Sequential substitutions at the interface between an antibody Fv and a tail assembly chaperone

The surface that the binder covers on the target, a tail assembly chaperone, is mostly helical. It combines exposed aromatic and aliphatic side chains with arginines, and a loop rich in small and polar residues borders it. The binder is an antibody Fv with a heavy chain (HC) and a light chain (LC). Every structure and every binding effect below is computed, not measured, and should be read as a prediction.

Target sequence: MSTQIEVTMRDGTTHTVEVINPDRVRWDRTAHRHKWPKFSEVPFWGMTFWAYAAMTRLGLYSDTWEQFSDVDCIDVYGEADDEATELDPTRPTAPLEP
Starting binder sequence: VH: QVQLVQSGAEVKKPGSSVKVSCKASGGSSSINFLSWVRQAPGQGLEWMGWISIKYKVTNYAQKFQGRVIITADESSNTAYMELNSLKSEDTAVYYCAKLPEEENEDGIPIVLHLFDIWGQGTMVTVSS VL: DIVLTQTPLSLPVSLGDQASISCRSSQSLLHSNGNNYLHWYLQKPGQSPKLLIYKVSNRDSGVPDRFSGSGSGTDFTLKISRVEAEDLGVYFCSQSLSPPSITFGAGTKLELK

Predicted structure:
Amino acid sequence: MSTQIEVTMRDGTTHTVEVINPDRVRWDRTAHRHKWPKFSEVPFWGMTFWAYAAMTRLGLYSDTWEQFSDVDCIDVYGEADDEATELDPTRPTAPLEP
Amino acid sequence: QVQLVQSGAEVKKPGSSVKVSCKASGGSSSINFLSWVRQAPGQGLEWMGWISIKYKVTNYAQKFQGRVIITADESSNTAYMELNSLKSEDTAVYYCAKLPEEENEDGIPIVLHLFDIWGQGTMVTVSS
Amino acid sequence: DIVLTQTPLSLPVSLGDQASISCRSSQSLLHSNGNNYLHWYLQKPGQSPKLLIYKVSNRDSGVPDRFSGSGSGTDFTLKISRVEAEDLGVYFCSQSLSPPSITFGAGTKLELK
């Protein structure tokens, strides 16, 4: 499963990154270590973390999760399957493809 | 401990292409990020681009976009740099260099955008 | 692109002299995390460049303590307290503030008078 996310940074740069399974596993490991809520309960937190994991894997970002999520990343955009409900990237949806 | 060994010197005609290799050996684990940096005779250093060997994702300096192709073979820990449409001003020593990775406090591997280990350099001479 | 301007381009010295090399950036290298992403390399005659100092003031492993770096924002300095023969060569500053971009200064040649 692959998902494309558009990431907007505080310095004005934007990145379109593909989220791959290692990025999703990275969320699982990190969330377990820190006892974070389930992805489905914190979808913006979860999608921002997927962006972080992908950006670090791709060599496009080299700082902590806290710095990324609190300061450097100002927007993350991906495909949503329902305008009236919370975003939940863990639900089966059509992947965002070019 | 890690060593970067590059292919030998090349002499090329204008308009042709060159492909330089850089093999990483030694050390206990695979190397992920390699960069190419060139130095014309008597000149400074010029960053060309880098690649993640594991994920085969590249980033090029704007000056070289469209002329340089960086590739990698993960099974052999080797990166390649191909420069097309050579001109006499492309005469230079071409270095590969390693970007280190460190785990941050969250246990996530982070690349540092600096060059801790350099290859020996490959002289490419472009002359008619 | 972030431009790095090194001064002087050539620095003649006698062995034992103190040397000071400047690197000025066209925009601040101070990241929101508090670090400045400015590094120094030494290229000795006939050799590949080698990392000397990273993030302004951190010496790489094996680099003697006569090398020190300082600065913040746009102005950075590399100092050598007592120049030795093995210190001769070209010094380059480099910045990596916003990946993937990496740029170098033009170099400062440290040479004997």

Numbering runs sequentially along each chain as shown and follows no antibody scheme. In the starting model, HC Phe33 and HC Trp50 pack on target Leu58 and Gly59, and HC Tyr55 covers target Ile20 and Arg57. The long CDR-H3 lies over target Arg26, Phe49, Tyr52 and Thr56, while CDR-L1 meets target Asp63 and Gln67. Each round tests substitutions on the incumbent, the best design so far.

1. Round 1 combines HC Phe33 to Met, in CDR-H1, with HC Tyr55 to Trp, in CDR-H2. Phe33 packs on target Leu58 and Gly59, and Tyr55 on target Ile20 and Arg57. Computed for the pair: much weaker binding to the target. The incumbent stays. Neither new side chain is placed reliably in the model, so the contacts cannot explain the loss or divide it between the two positions.

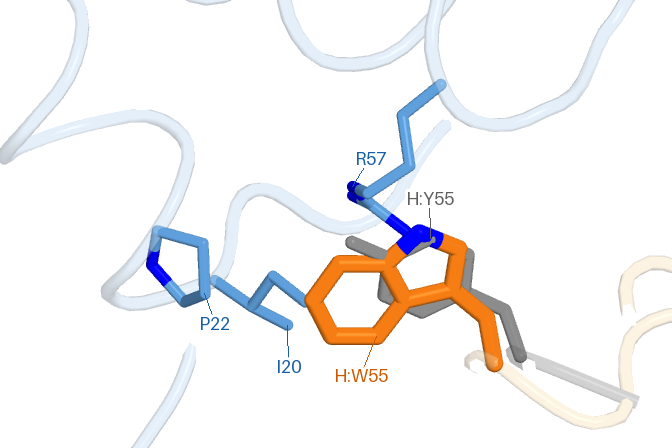
HC Tyr55 to Trp near target Ile20, Pro22 and Arg57, with the old side chain in gray, the new one in orange and the target's residues in blue. Only one of the repeated predictions is pictured each time, with dashes for its possible hydrogen bonds; the text follows the consensus of the predictions, so the two can differ.

2. Round 2 changes two neighbors in CDR-L1, LC Leu30 to Val and LC His31 to Leu. Leu30 has no lasting contact with the target, and His31 only grazes target Asp63, Gln67 and Asp72. The double variant is predicted to gain affinity for the target, and it becomes the incumbent. Val30 still makes no steady contact, whereas Leu31 now packs on target Ser62 and Asp63. The added nonpolar packing probably helps, though the two substitutions are not separated. Contacts also shift in the heavy chain, where Gly107 gains a backbone hydrogen bond to target Arg26.

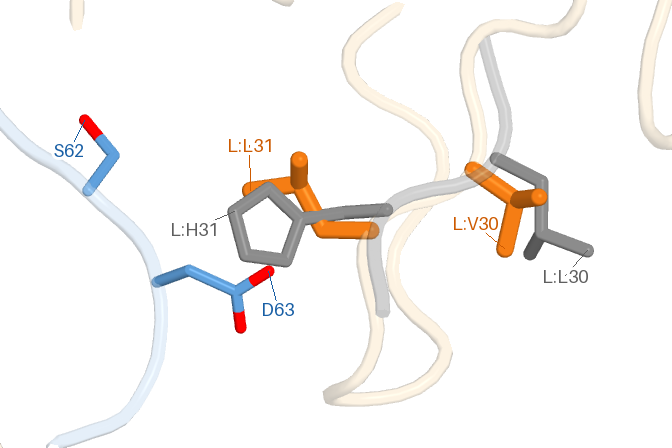
LC His31 to Leu and LC Leu30 to Val near target Ser62 and Asp63, with the old binder laid onto the new pose.

3. Round 3 pairs HC Phe33 to Tyr with HC Asn59 to Ser in CDR-H2. Phe33 packs on target Leu58 and Gly59, and Asn59 makes only slight contact with target Leu60. The modelled outcome of the pair is a strongly destabilized complex with the target, and the incumbent is kept. Tyr33 gives up the packing for a hydrogen bond to the backbone of target Arg57, and Ser59 touches nothing steadily. One likely reason is that a polar hydroxyl suits this nonpolar contact poorly, but the effect of Ser59 is not isolated.

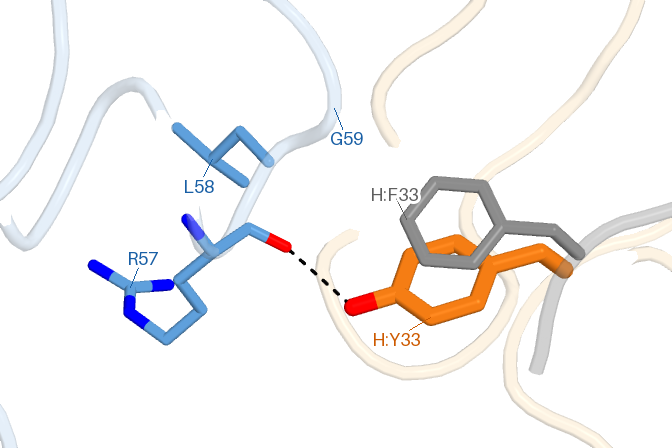
HC Phe33 to Tyr near target Arg57, Leu58 and Gly59.

4. Round 4 joins HC Ile110 to Asp, in CDR-H3, with LC Ser32 to Asn, in CDR-L1. Ile110 packs on target Thr56 and Ser62. Ser32 hydrogen-bonds to target Asp63 through both backbone and side chain, and packs on target Gln67. What the pair produces, where the target is concerned, is essentially unaltered predicted binding, so the incumbent remains. Asp110 keeps Thr56 but loses Ser62, while Asn32 keeps the Asp63 bonds and adds one to Gln67. The longer amide may offset what the acid gives up, but the pair cannot show this.

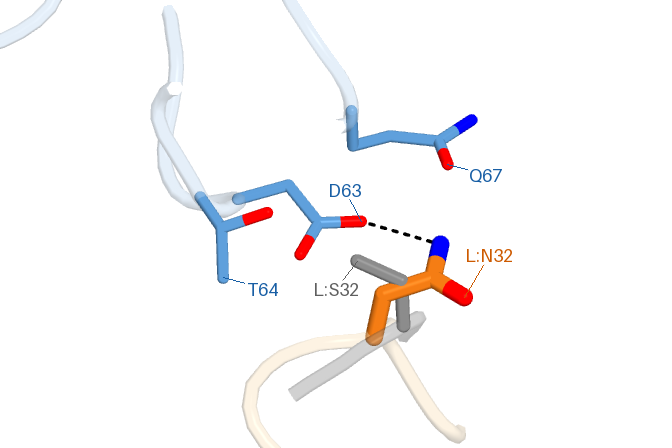
LC Ser32 to Asn near target Asp63, Thr64 and Gln67.

5. Round 5 sets LC Tyr37 to His, in CDR-L1, beside LC Pro99 to Phe, in CDR-L3. Tyr37 just reaches target Ser62, and Pro99 packs on target Leu60 and Tyr61. For this pair against the target, the prediction is unfavorable, and the incumbent holds. His37 has no steady contact. Phe99 stays on Leu60 and reaches target His15, but leaves Tyr61. Nearby, LC Pro100 loses its packing on Leu60 and LC Asn33 its backbone hydrogen bond to Asp63. The bulk of Phe may disturb these neighbors, although His37 could contribute.

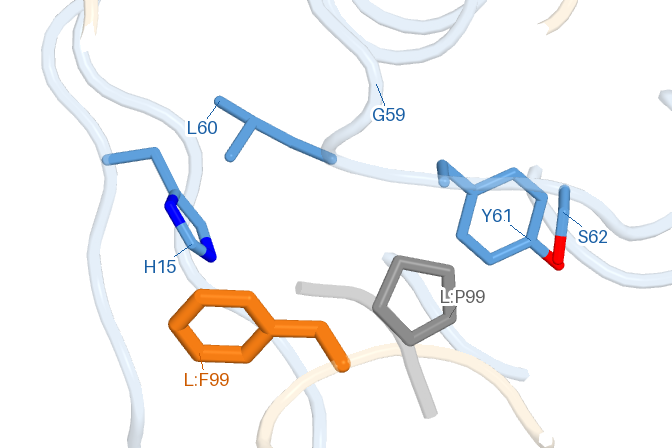
LC Pro99 to Phe near target His15, Gly59, Leu60, Tyr61 and Ser62.

6. Round 6 makes a single substitution at the same CDR-L3 position, LC Pro99 to Leu. The proline again starts on target Leu60 and Tyr61. Computed for Pro99 to Leu: weaker binding to the target. The design is not carried forward. Leu99 packs on the same two residues, and HC Asp106 even gains hydrogen bonds to target Arg33 and His34, while HC Ile108 loses packing on target Ala53 and Thr56. The direct contacts of residue 99 therefore do not explain the result.

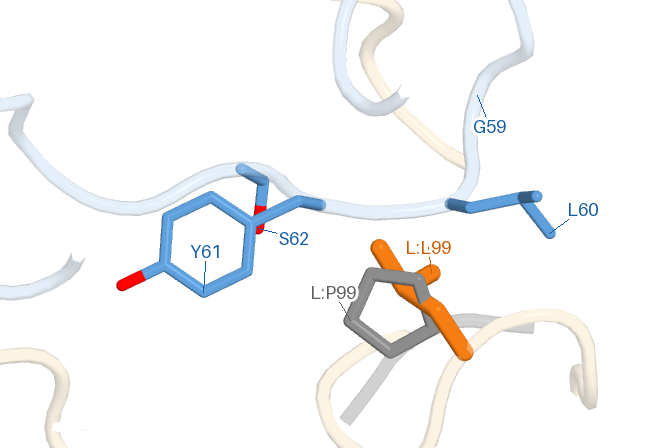
LC Pro99 to Leu near target Gly59, Leu60, Tyr61 and Ser62.

7. Round 7 alters two CDR-H3 residues, HC Ile110 to Val and HC His113 to Phe. Ile110 packs on target Thr56 and Ser62. His113 packs on target Gly59 and hydrogen-bonds to its backbone. The double variant is expected to gain affinity for the target, and it replaces the incumbent. Val110 keeps both of its contacts, and Phe113 keeps the packing on Gly59 without the hydrogen bond. A nonpolar ring may suit this spot better than the polar imidazole, but the two substitutions are not separated, and some packing by LC Pro99 and LC Pro100 on Leu60 disappears.

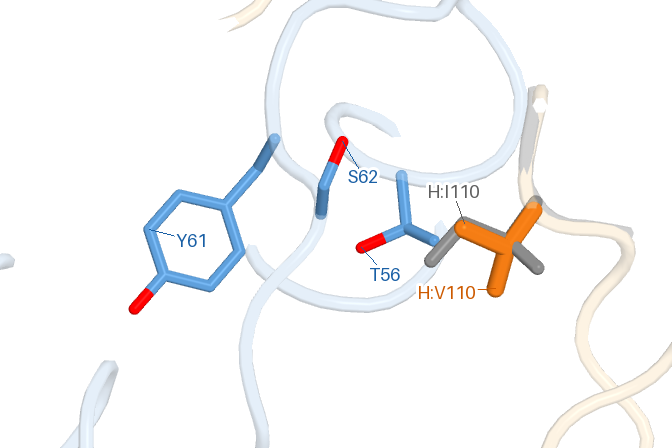
HC Ile110 to Val near target Thr56, Tyr61 and Ser62.

8. Round 8 tests HC Tyr55 to Lys together with HC Phe113 to Tyr. Tyr55 now packs on target Arg57 and Leu58, and Phe113 on target Gly59. The modelled outcome of the pair is a large destabilization of the complex with the target, and the incumbent is retained. Neither new side chain has a trustworthy position, so no contacts can be compared. Placing the positive charge of Lys near Arg57 is a plausible handicap, but the share due to Tyr113 is unknown.

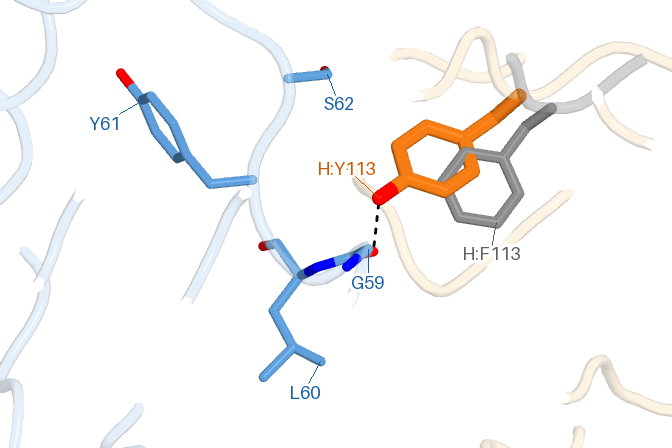
HC Phe113 to Tyr near target Gly59, Leu60, Tyr61 and Ser62.

9. Round 9 tests LC Ser98 to Arg, in CDR-L3, alone. In the incumbent, Ser98 has no steady contact with the target. What the substitution produces, where the target is concerned, is practically unaltered predicted binding, and the incumbent stays. Arg98 makes no steady contact either. Its positive charge could in principle attract target Asp11, but without a lasting contact it appears to add little.

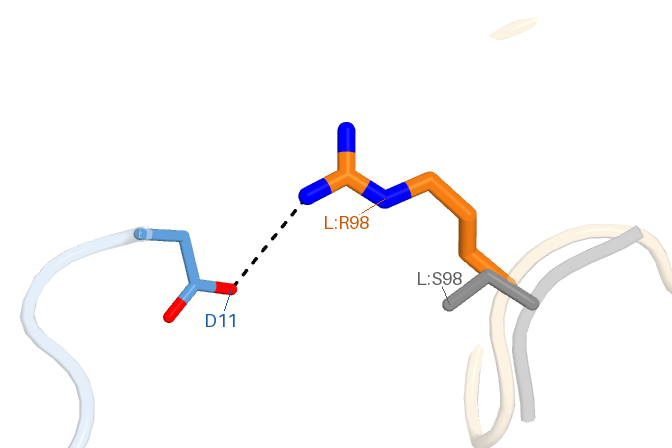
LC Ser98 to Arg near target Asp11.

10. Round 10 makes one substitution in CDR-H3, HC Asp106 to Phe. Asp106 hydrogen-bonds to target Thr30, forms a salt bridge with target Arg33 and packs on target Phe49. For Asp106 to Phe against the target, the prediction is strongly favorable, and the variant becomes the incumbent. Phe106 gives up the salt bridge and packs on target Thr30, Phe49, Tyr52 and Trp65. Broad contact between aromatic side chains probably outweighs the lost charge pairing, and here the gain belongs to a single substitution.

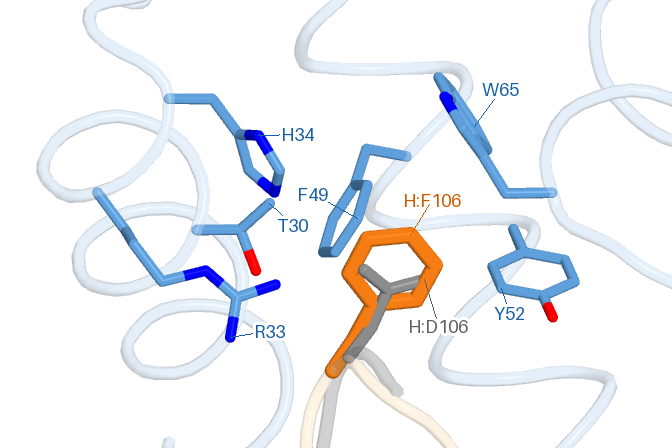
HC Asp106 to Phe near target Thr30, Arg33, His34, Phe49, Tyr52 and Trp65.

11. Round 11 combines HC Phe106 to Leu with HC Phe113 to Ser. Phe106 packs on target Thr30, Phe49, Tyr52 and Trp65, and Phe113 on target Gly59. Computed for the pair: much weaker binding to the target. The incumbent is unchanged. Leu106 holds Thr30 and Trp65 and reaches target His34, but leaves Phe49 and Tyr52. Ser113 makes no steady contact. Losing nonpolar packing at both positions is a likely cause, with the shares unresolved.

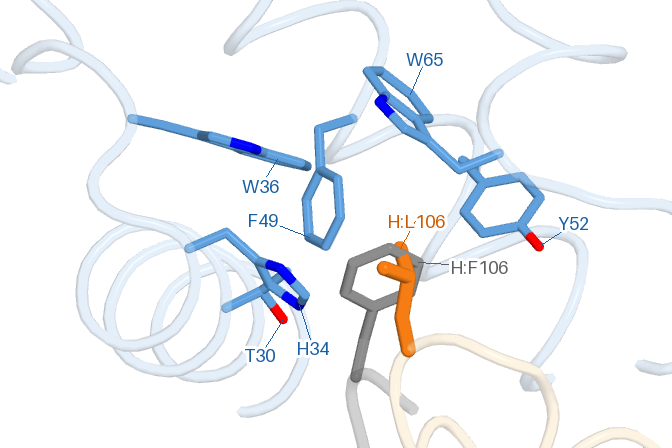
HC Phe106 to Leu near target Thr30, His34, Trp36, Phe49, Tyr52 and Trp65.

12. Round 12 visits the same two positions with HC Phe106 to Trp and HC Phe113 to Ile. The old residues make the contacts described in the previous round. The double variant is predicted to lose affinity for the target, and the incumbent is kept. Trp106 retains all four of Phe106's contacts and adds target His34 and Trp36, while Ile113 only brushes Gly59. The wider contact of Trp106 does not explain a loss. The weakened contact at 113 may matter, but the pair leaves this open.

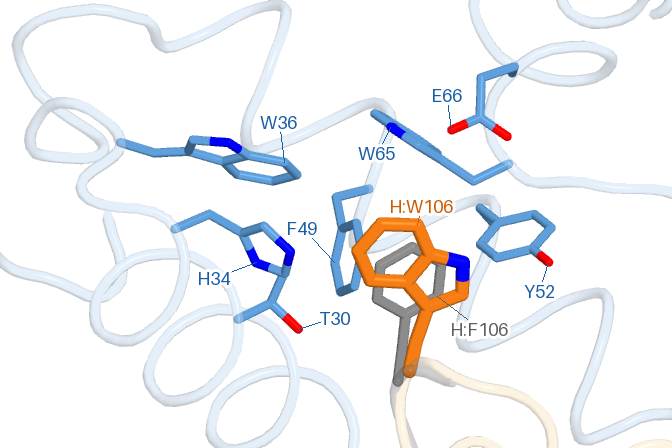
HC Phe106 to Trp near target Thr30, His34, Trp36, Phe49, Tyr52, Trp65 and Glu66.

13. Round 13 places HC Phe106 to Leu beside LC Asn33 to Gln, in CDR-L1. Phe106 covers target Thr30, Phe49, Tyr52 and Trp65, and Asn33 lightly touches target Ser62, Asp63 and Thr64. The modelled outcome of the pair is a heavily destabilized complex with the target, and the incumbent remains. Leu106 again leaves Phe49 and Tyr52, although it contacts His34 and Trp36, and Gln33 touches only Thr64. The missing aromatic ring at 106 is a reasonable explanation, with some doubt left by Gln33.

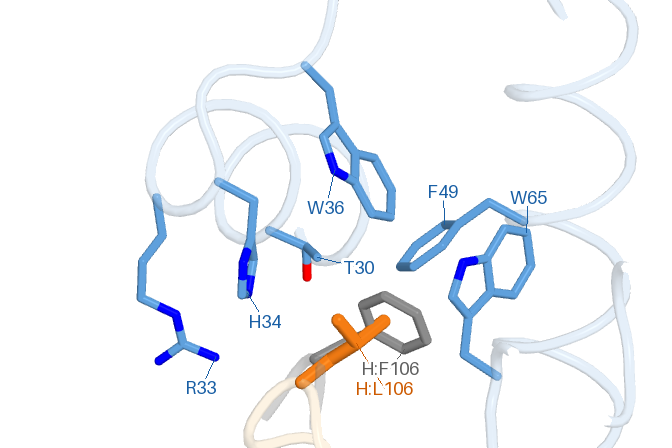
HC Phe106 to Leu near target Thr30, Arg33, His34, Trp36, Phe49 and Trp65, with the old binder laid onto the new pose.

14. Round 14 pairs HC Tyr55 to Phe with LC Pro99 to Thr. Tyr55 packs on target Arg57 and Leu58, and Pro99 now has only marginal contact with target Gly59 and Ser62. What the pair produces, where the target is concerned, is predicted binding much like the incumbent's, so the incumbent stands. Phe55 keeps both packing contacts, and Thr99 remains marginal, near Leu60 and Ser62. The tyrosine hydroxyl seems to contribute little, unless the two substitutions mask each other.

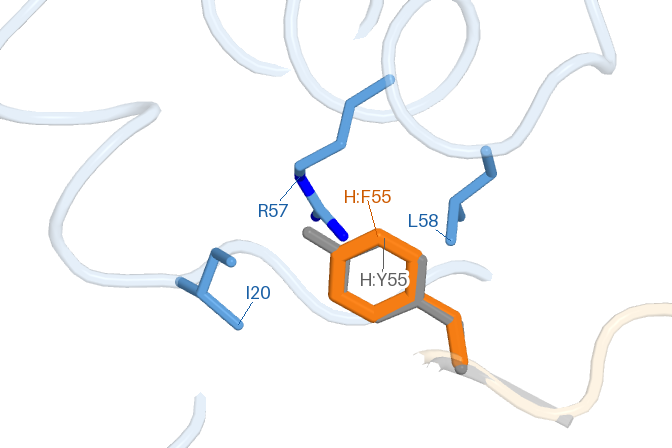
HC Tyr55 to Phe near target Ile20, Arg57 and Leu58.

15. Round 15 tests HC Tyr55 to Met alone. The tyrosine packs on target Arg57 and Leu58. For Tyr55 to Met against the target, the prediction is unfavorable, and the incumbent is not replaced. Met55 packs on the same two residues, so the contact list does not account for the loss. The absence of an aromatic ring is a possible reason.

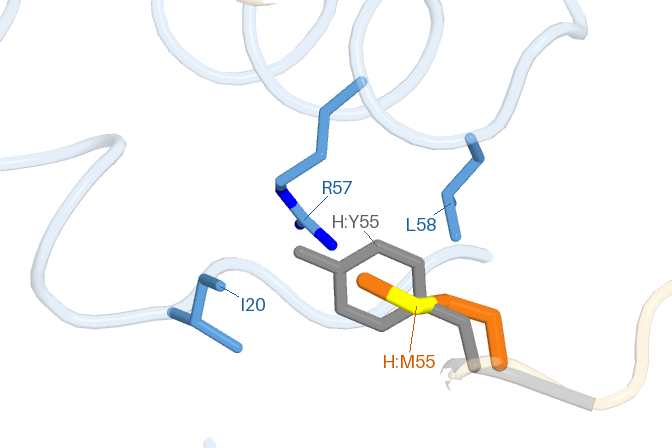
HC Tyr55 to Met near target Ile20, Arg57 and Leu58.

The best design overall is therefore the one carried forward from round 10. It differs from the start by LC Leu30 to Val, LC His31 to Leu, HC Ile110 to Val, HC His113 to Phe and HC Asp106 to Phe, and is predicted to bind the target much more tightly than the start does.

Final binder sequence: VH: QVQLVQSGAEVKKPGSSVKVSCKASGGSSSINFLSWVRQAPGQGLEWMGWISIKYKVTNYAQKFQGRVIITADESSNTAYMELNSLKSEDTAVYYCAKLPEEENEFGIPVVLFLFDIWGQGTMVTVSS VL: DIVLTQTPLSLPVSLGDQASISCRSSQSLVLSNGNNYLHWYLQKPGQSPKLLIYKVSNRDSGVPDRFSGSGSGTDFTLKISRVEAEDLGVYFCSQSLSPPSITFGAGTKLELK

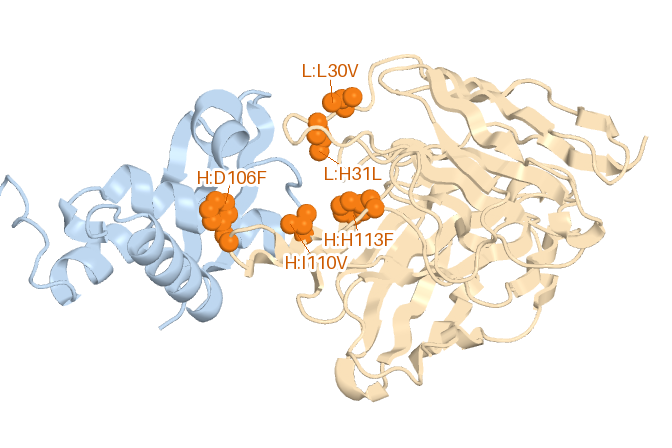
The whole final complex, with the target in pale blue, the binder in pale orange and the side chains that differ from the start as orange spheres.

What this target wants from a binder, as far as the predictions show, is a heavy chain that presents aromatic and nonpolar side chains to its helices. HC position 106 carries the clearest lesson. Phe, facing target Thr30, Phe49, Tyr52 and Trp65, is strongly favored over Asp, while Leu does badly in both of its pairings and Trp offers no gain in its one pairing. At HC position 55, over target Arg57 and Leu58, the predictions favor an aromatic ring of moderate size: Tyr and Phe look interchangeable, Met is weaker alone, and Lys and Trp appear only in pairs that fare much worse. HC position 33 seems best left as Phe against target Leu58 and Gly59, since the pairs containing Met or Tyr both lose heavily. Phe at HC position 113 is also favored, though every test there came with a second substitution.

The light chain plays a supporting part. A nonpolar Leu at LC position 31 is favored beside target Ser62 and Asp63, with the caveat that Val30 arrived with it. LC Ser32 already bonds to Asp63, and Asn appears tolerated. At LC position 99, Leu is unfavorable alone and Phe unfavorable in a pair, so larger nonpolar groups are best avoided there. The predictions also advise against expecting a charge to help where it makes no steady contact, as with Arg at LC position 98, and against judging a substitution by its number of contacts alone.